The target was a BolA family transcriptional regulator from Pseudomonadota.

Target sequence: MISAEIEARLRAELAPLELSIRDDSAQHAGHAGAREGGHFHVAVVSDRFTGLQRLARHRLVYHCLSDLMQRGIHALAIDARAPGEH

Starting nanobody, numbered sequentially along the chain: EVQLLESGGGEVQPGGSLRLSCAASGFTFSLSLMSWYRQAPGKQREWVSTISDDGGTDYAESVKGRFTISRDNAKNTLYLQMSSLRAEDTAVYYCATAPIAGITERVVEYRFYWGQGTLVTVKP

Predicted starting complex, target first:
Amino acid sequence: MISAEIEARLRAELAPLELSIRDDSAQHAGHAGAREGGHFHVAVVSDRFTGLQRLARHRLVYHCLSDLMQRGIHALAIDARAPGEH
Amino acid sequence: EVQLLESGGGEVQPGGSLRLSCAASGFTFSLSLMSWYRQAPGKQREWVSTISDDGGTDYAESVKGRFTISRDNAKNTLYLQMSSLRAEDTAVYYCATAPIAGITERVVEYRFYWGQGTLVTVKP
């Protein structure tokens, strides 16, 4: 399951305090790109994000998942927060 | 529509060099992460290198010191300079990108696109 692999990578690399992964692929099933891969929403809270701007946080997430892009990720929505952020 | 067109593949002797190119269109190239991947026959596709919009680079351990990723934002072109090539570098090389597809207050959505690939063969 690609979502379980996403979770395992993020836990190993970011040691998150909170982690939520949602497979949004069903909400996009009627789109022309549905066979190009899944749509995932990742919400992650990690100390690794403290002091980083949004783009740098997203780069950390992408780095953790870079080898999974070949295996069925078409779209990735990222919500990356440091502890205590809204 | 996003298009990625790789070129520059071919046959080369061990120790040789090749330069791969990827012509990009259909998205804002200068603001996008760009990557190279490769797939040897019978194996899973593996990450090779990434270059960020600000020029930062990262490489797989197997290619560090031998491969250099670069970009030309004026030409919307991604490059991979390969040197000291080995038989294990034989693969189809793919250009890839993840442009932003949407933004909300704290969430950014990226979409992933791949080229058709260009074959690199390092002779035994």
């Amino acid at each position: 399951m690609i979502s379980a692999e996403i979770e395992a990578r993020l836990r190993a690399e970011l040691a998150p305090l909170e982690l939520s992964i949602r497979d949004d692929s069903a909400q996009h099933a009627g789109h022309a790109g549905a066979r190009e891969g899944g749509h995932f929403h990742v919400a992650v809270v990690s100390d690794r994000f403290t002091g980083l701007q949004r783009l740098a946080r997203h780069r950390l997430v992408y780095h953790c998942l870079s080898d999974l892009m070949q295996r069925g990720i078409h779209a990735l929505a990222i919500d990356a927060r440091a502890p205590g952020e809204h | 529509e996003v298009q990625l067109l790789e070129s520059g593949g071919g046959e080369v002797q061990p120790g040789g060099s090749l330069r791969l190119s990827c012509a990009a269109s259909g998205f804002t190239f200068s603001l996008s992460l760009m990557s190279w991947y490769r797939q040897a026959p019978g194996k899973q596709r593996e990450w090779v290198s990434t270059i960020s919009d600000d020029g930062g680079t990262d490489y797989a351990e197997s290619v560090k010191g031998r491969f250099t990723i670069s970009r030309d934002n004026a030409k919307n072109t991604l490059y991979l300079q390969m040197s000291s090539l080995r038989a294990e570098d034989t693969a189809v090389y793919y250009c890839a990108t993840a442009p932003i597809a949407g933004i909300t207050e704290r969430v950014v959505e990226y979409r992933f696109y791949w080229g058709q690939g260009t074959l690199v063969t390092v002779k035994p």

All structures and outcomes here were predicted rather than measured, and real binding may differ.

The first design changed Val108 to Thr in the binder's CDR3. The valine lay against target Arg54 and His58, with its backbone hydrogen-bonded to that of Ile78. The mutation was favored by the calculation, and this design became the incumbent. Threonine kept the His58 contact and backbone pairing while forming a hydrogen bond to Arg54. A hydroxyl on a valine-sized side chain probably suited this polar neighbor, although polar contacts with target Arg59, His63 and Gln70 were lost elsewhere.

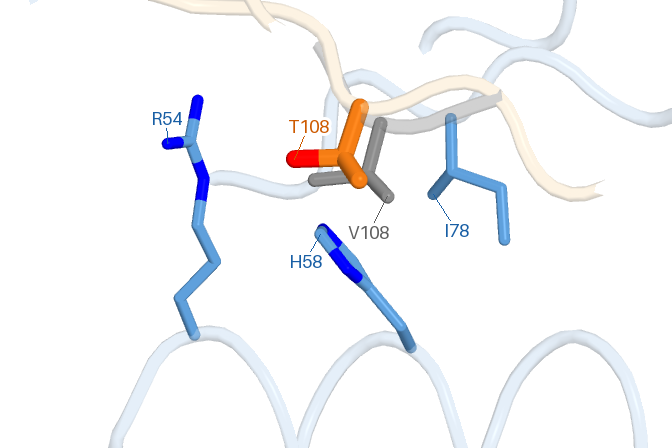
Val108 to Thr, with the old side chain in gray, the new one in orange, and target Arg54, His58 and Ile78 in blue. Each close-up shows one of several predicted models, with close polar atoms joined by dashes; the text follows the consensus of the predictions, so the two can differ.

Tyr110 to Gln and Arg111 to Lys were tried together in CDR3. The tyrosine touched target His58 and Ile78, hydrogen-bonded to His58 and paired its backbone with Leu76, while the arginine rested against His74. This design ranked far lower and could not be placed reliably on the target. Losing the aromatic ring was a plausible cause, but could not be separated from the lysine's effect.

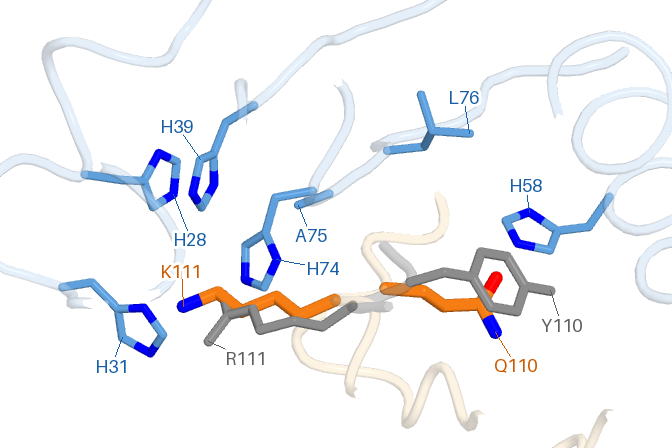
Tyr110 to Gln and Arg111 to Lys, with target residues including His58, His74, Ala75 and Leu76.

Another design returned Thr108 to Val and changed Tyr110 to Met, replacing the residues that hydrogen-bonded to target Arg54 and His58, respectively. It underperformed in silico. Both backbone pairings survived, and methionine touched target His58 and Tyr62, but the bonds to Arg54 and His58 were gone. Because the valine undid an earlier gain, methionine's share of the loss was unclear.

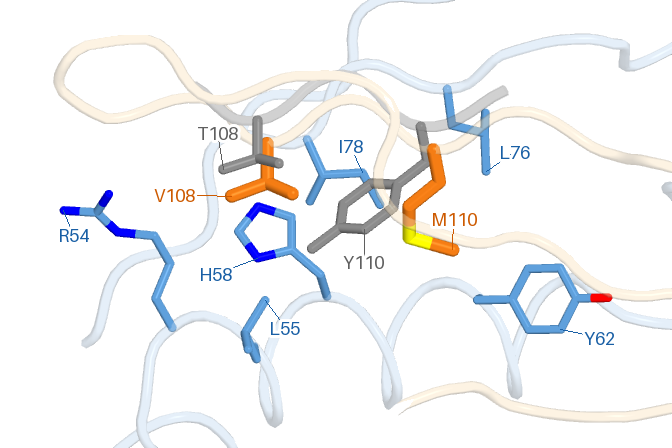
Thr108 to Val and Tyr110 to Met, with target Arg54, His58, Tyr62 and Ile78.

Leu33 to Phe in CDR1 was combined with Asp58 to Glu in CDR2. The leucine contacted target Tyr62, and the aspartate only grazed Arg59. The pair came out ahead and was carried forward. Phe33 lay against both Arg59 and Tyr62, Glu58 reached target His63, and framework Tyr37 and Trp47 gained contacts with target Gln70 and Asp67. A broader ring and a longer acid may have reached the target's helix more easily, though neither was tested alone.

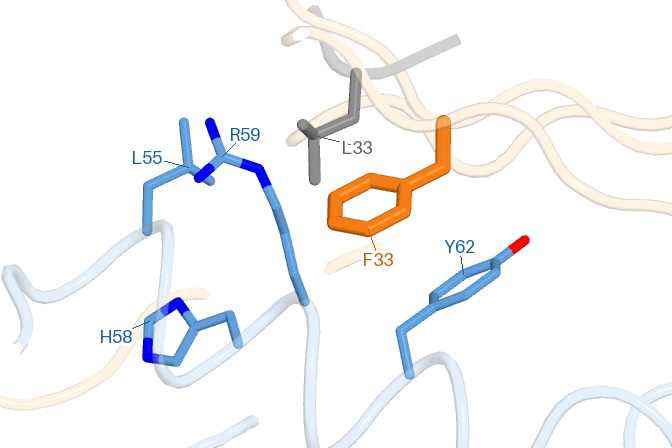
Leu33 to Phe, with target Leu55, His58, Arg59 and Tyr62.

Arg111 to Thr altered the CDR3 residue lying against target His74. The ranking was essentially unchanged, so the incumbent kept its arginine. Threonine still touched His74, suggesting that this contact needed neither a long side chain nor a positive charge.

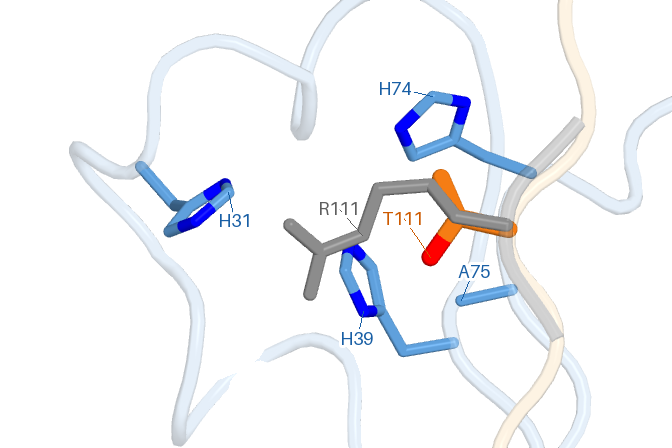
Arg111 to Thr, with target His31, His39, His74 and Ala75.

Val107 to Ile came with Tyr110 to Val. Val107 lay over Ala77 and Asp79 on the target's strand, while Tyr110 bridged helical His58 and strand residue Ile78. The calculation strongly disfavored this design. Ile107 retained only Ala77, and Val110 touched His58 and Leu76 but lost the Ile78 contact and the hydrogen bond to His58. Valine was probably too short to stand in for tyrosine, although the isoleucine may also have cost something.

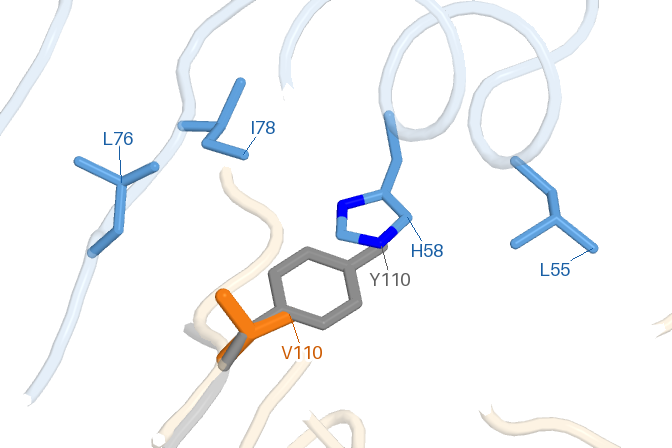
Tyr110 to Val, with target Leu55, His58, Leu76 and Ile78.

Tyr110 to Ala, made alone, removed the ring that sat against target His58 and Ile78. The design came out far behind the incumbent. Alanine preserved the backbone pairing with Leu76 and touched Tyr62, but neither this nor new contacts elsewhere compensated. The result isolated the tyrosine side chain as important, most likely because it both filled the space between helix and strand and hydrogen-bonded to His58.

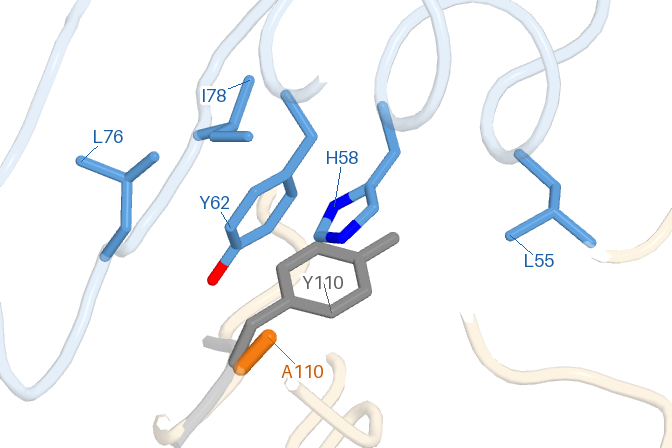
Tyr110 to Ala, with target His58, Tyr62, Leu76 and Ile78.

In the binder's CDR2, Asp54 to Glu lengthened an acid that formed a salt bridge with target Arg59. This design ranked lower. Glutamate made no lasting contact with the target, and framework Tyr37 and Trp47 lost their interactions with target Ser66. Since the charge was the same, the salt bridge apparently depended on the geometry of the shorter side chain.

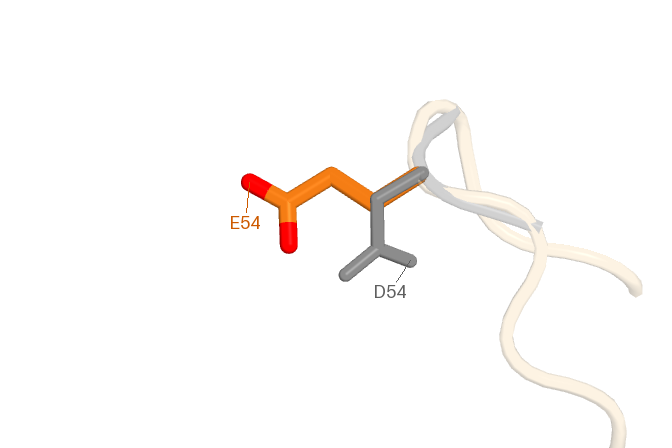
Asp54 to Glu, with the old binder overlaid on the new pose and no target residue near enough to be drawn.

Ala98 to Val was paired with Tyr110 to Val in CDR3. The alanine sat against target Tyr62, and the tyrosine against His58 and Ile78. The pair underperformed by a wide margin in silico, and its predicted placement was too uncertain to read contacts from. Removing the tyrosine could have been enough to explain this, leaving the effect of extra bulk at position 98 unknown.

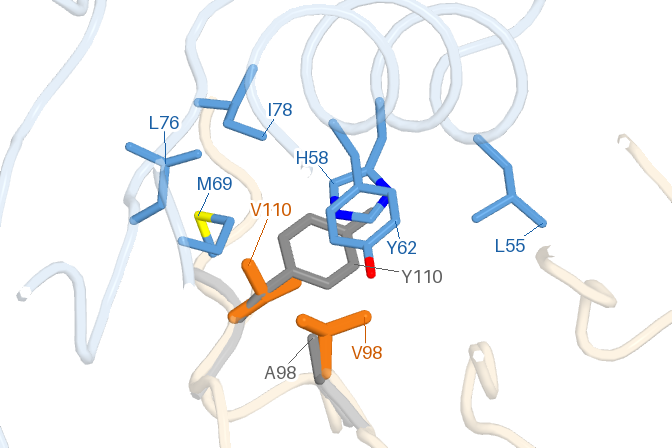
Ala98 to Val and Tyr110 to Val, with target His58, Tyr62, Met69 and Ile78.

Glu105 to Asn removed a charge from a CDR3 residue whose backbone hydrogen-bonded to target Arg54. It ranked about level with the incumbent and was not adopted. Asparagine made the same bond, as might be expected of an interaction that did not use the side chain.

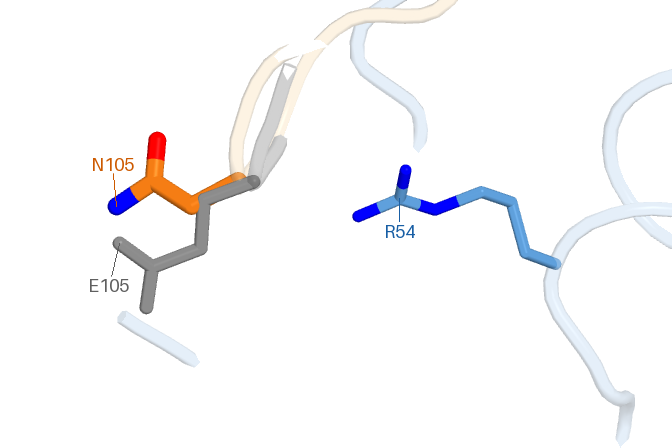
Glu105 to Asn, with target Arg54.

Val107 to Thr and Phe112 to Thr made CDR3 more polar. The valine touched target Ala77 and Asp79, while the phenylalanine nestled among Tyr62, Met69, Ile73, His74 and Ala75 and paired its backbone with His74. This design outperformed the incumbent in silico and replaced it. Thr107 contacted target His41, Ile78 and Asp79. Thr112 kept the pairing and added hydrogen bonds to the backbone of Ile73 and His74, and binder Thr50 gained one to target Ser66. Satisfying the loop's backbone may have outweighed the lost hydrophobic contact, but the credit belonged to the pair.

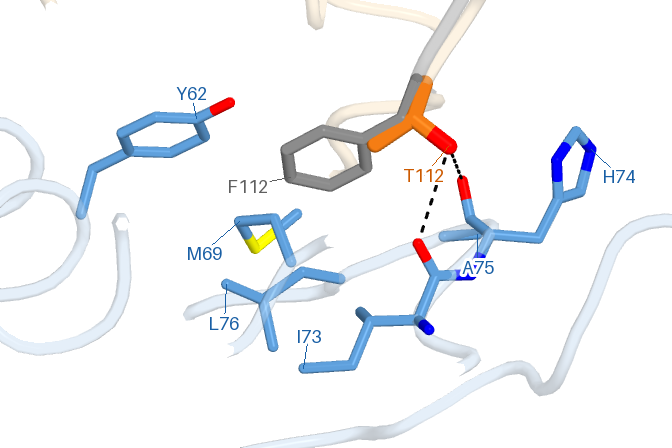
Phe112 to Thr, with target Tyr62, Met69, Ile73 and His74.

Ala98 to Arg and Glu109 to Thr followed, both in CDR3. The alanine touched target Tyr62, and the glutamate lay across Ala75 and Ala77. The design ranked far lower. Arg98 reached Met69 as well as Tyr62, Thr109 kept only Ala77, and the bond from binder Thr50 to target Ser66 disappeared. Crowding by the arginine or poorer coverage of the strand could each have been responsible.

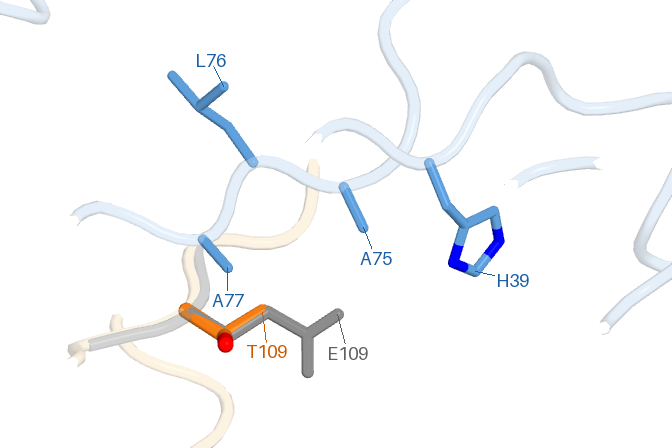
Glu109 to Thr, with target His39, Ala75, Leu76 and Ala77.

Arg106 to Gln was made alongside Thr108 to Gln. The CDR3 arginine formed a salt bridge with target Asp79 while lying close to the like-charged Arg81, and the threonine engaged Arg54, His58 and the backbone of Ile78. The result was heavily disfavored by the calculation, which gave no dependable binding geometry. Possible causes were the loss of the charge facing Asp79 and an overlong side chain at position 108.

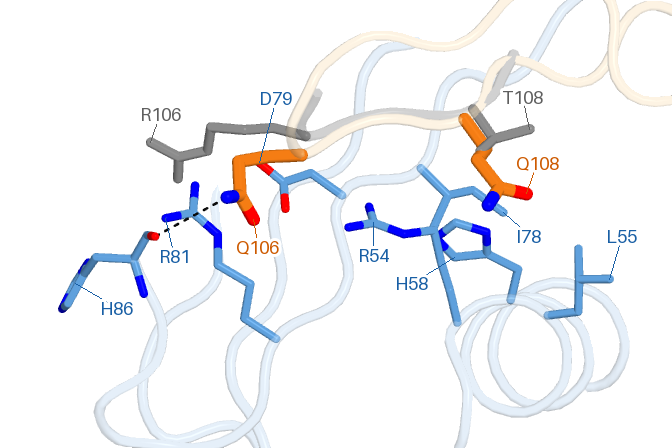
Arg106 to Gln and Thr108 to Gln, with target Arg54, His58, Ile78, Asp79 and Arg81.

Thr108 to Leu and Arg111 to Tyr introduced more hydrophobic side chains where the threonine met target Arg54 and His58 and the arginine met His74. This design came out far behind in the prediction. With no trustworthy placement, contacts could not explain why. Together with the glutamine result, it suggested limited room at position 108, although each design carried a second mutation.

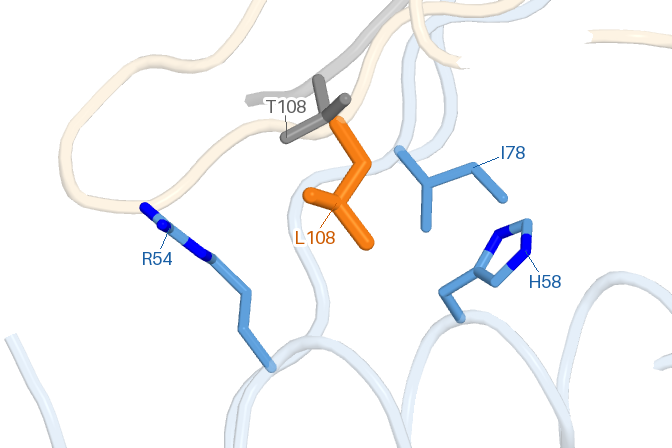
Thr108 to Leu, with target Arg54, His58 and Ile78.

Gly56 to Thr in CDR2 was combined with Pro99 to Ala in CDR3. The glycine only brushed target His63, and the proline had no persistent contact. The design ranked higher and became the incumbent. Neither new residue engaged the target more than before. Elsewhere, binder Thr107 exchanged target His41 and Asp79 for Ala77, and binder Arg111 moved from His74 to Ala75. These contacts did not explain the gain, which may have come from altered loop shape or flexibility.

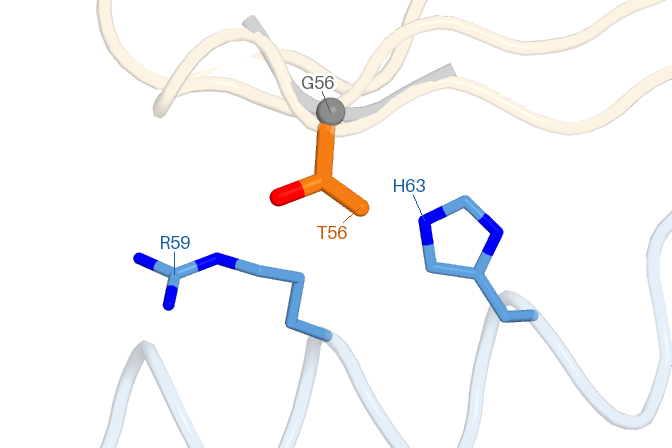
Gly56 to Thr, with target Arg59 and His63.

Glu58 to Asp and Thr108 to Val restored two of the binder's starting residues. The glutamate hydrogen-bonded to target His63, while the threonine touched target His58 and paired with Ile78 but no longer bonded to Arg54. The calculation showed no clear preference, and the incumbent stayed. Asp58 scarcely reached His63, whereas Val108 kept the threonine's contacts and also touched Arg54. Either both mutations mattered little in this background or their effects offset each other.

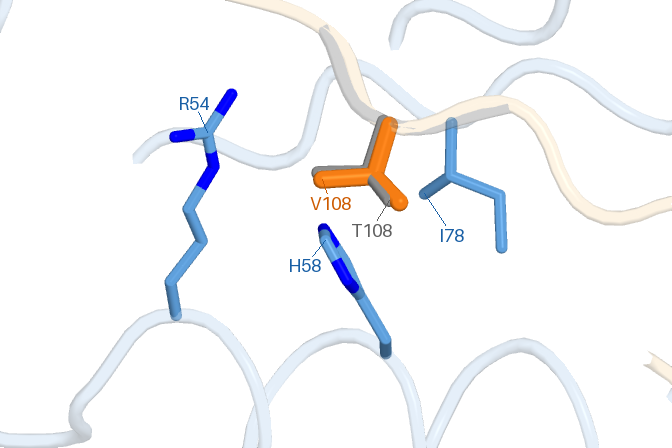
Thr108 to Val, with target Arg54, His58 and Ile78.

Phe33 to Ile was tried with Glu58 to Asp. The phenylalanine spread across target Leu55, His58, Arg59 and Tyr62, and the glutamate bonded to His63. This design underperformed in silico. Isoleucine retained only Tyr62, aspartate made marginal contact with His63, and binder Tyr110 lost its hydrogen bond to target His58. As the aspartate had been tolerated in the preceding design, the missing ring was the likelier cause, though it was not isolated.

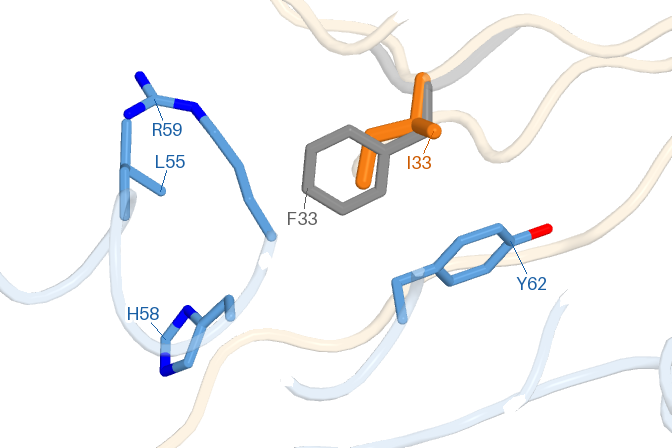
Phe33 to Ile, with target Leu55, His58, Arg59 and Tyr62.

Arg106 to Lys and Glu109 to Asp changed two CDR3 side chains while preserving their charges. The arginine touched target His86 and lay near Arg81, and the glutamate covered Ala75 and Ala77. The design ranked far lower, and no convincing complex emerged. Charge alone was apparently insufficient at one or both positions, where length or shape may have mattered.

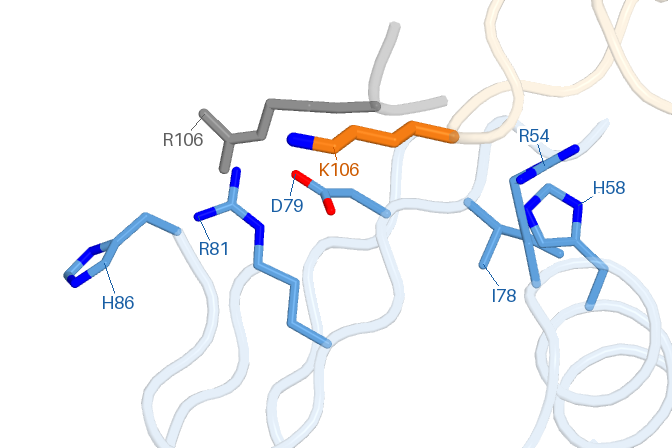
Arg106 to Lys, with target residues including Asp79, Arg81 and His86.

The best design overall carried Leu33 to Phe, Gly56 to Thr, Asp58 to Glu, Pro99 to Ala, Val107 to Thr, Val108 to Thr and Phe112 to Thr. It ranked far higher than the starting nanobody, and its interface was predicted with confidence.

Final sequence: EVQLLESGGGEVQPGGSLRLSCAASGFTFSLSFMSWYRQAPGKQREWVSTISDDGTTEYAESVKGRFTISRDNAKNTLYLQMSSLRAEDTAVYYCATAAIAGITERTTEYRTYWGQGTLVTVKP

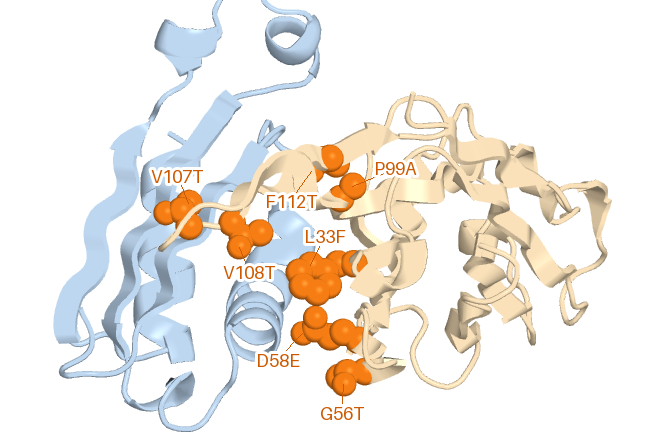
The whole final complex, with the target in pale blue, the binder in pale orange and the side chains that differ from the start as orange spheres.

The predictions favored a binder that laid CDR3 along the target's strand and adjoining loop, pairing the backbones of binder positions 108, 110 and 112 with target Ile78, Leu76 and His74. The clearest side-chain requirement was tyrosine at 110, against target His58 and Ile78, and every design that replaced it ranked lower. Position 108 suited a small branched residue, threonine or valine. Threonines at 107 and 112 were favored as a pair, the latter bonding to the loop's backbone.

Against the target's helical face, the favored binder offered an aromatic ring at 33, a short acid at 54 for target Arg59, and alanine at 98 beside target Tyr62. Glutamate at binder position 58 reached target His63 but did not appear essential, while framework Tyr37, Arg45, Trp47 and Trp114 covered target Ser66, Asp67 and Gln70. Thr56 and Ala99 were favored together despite making little contact, and positions 105 and 111 each tolerated a smaller, neutral residue.

The predictions argued most directly against removing the binder's Tyr110 or lengthening its Asp54. On the weaker evidence of paired mutations, they also disfavored larger side chains at 98 and 108, loss of the ring at 33, and replacement of Arg106 and Glu109, even by residues of the same charge.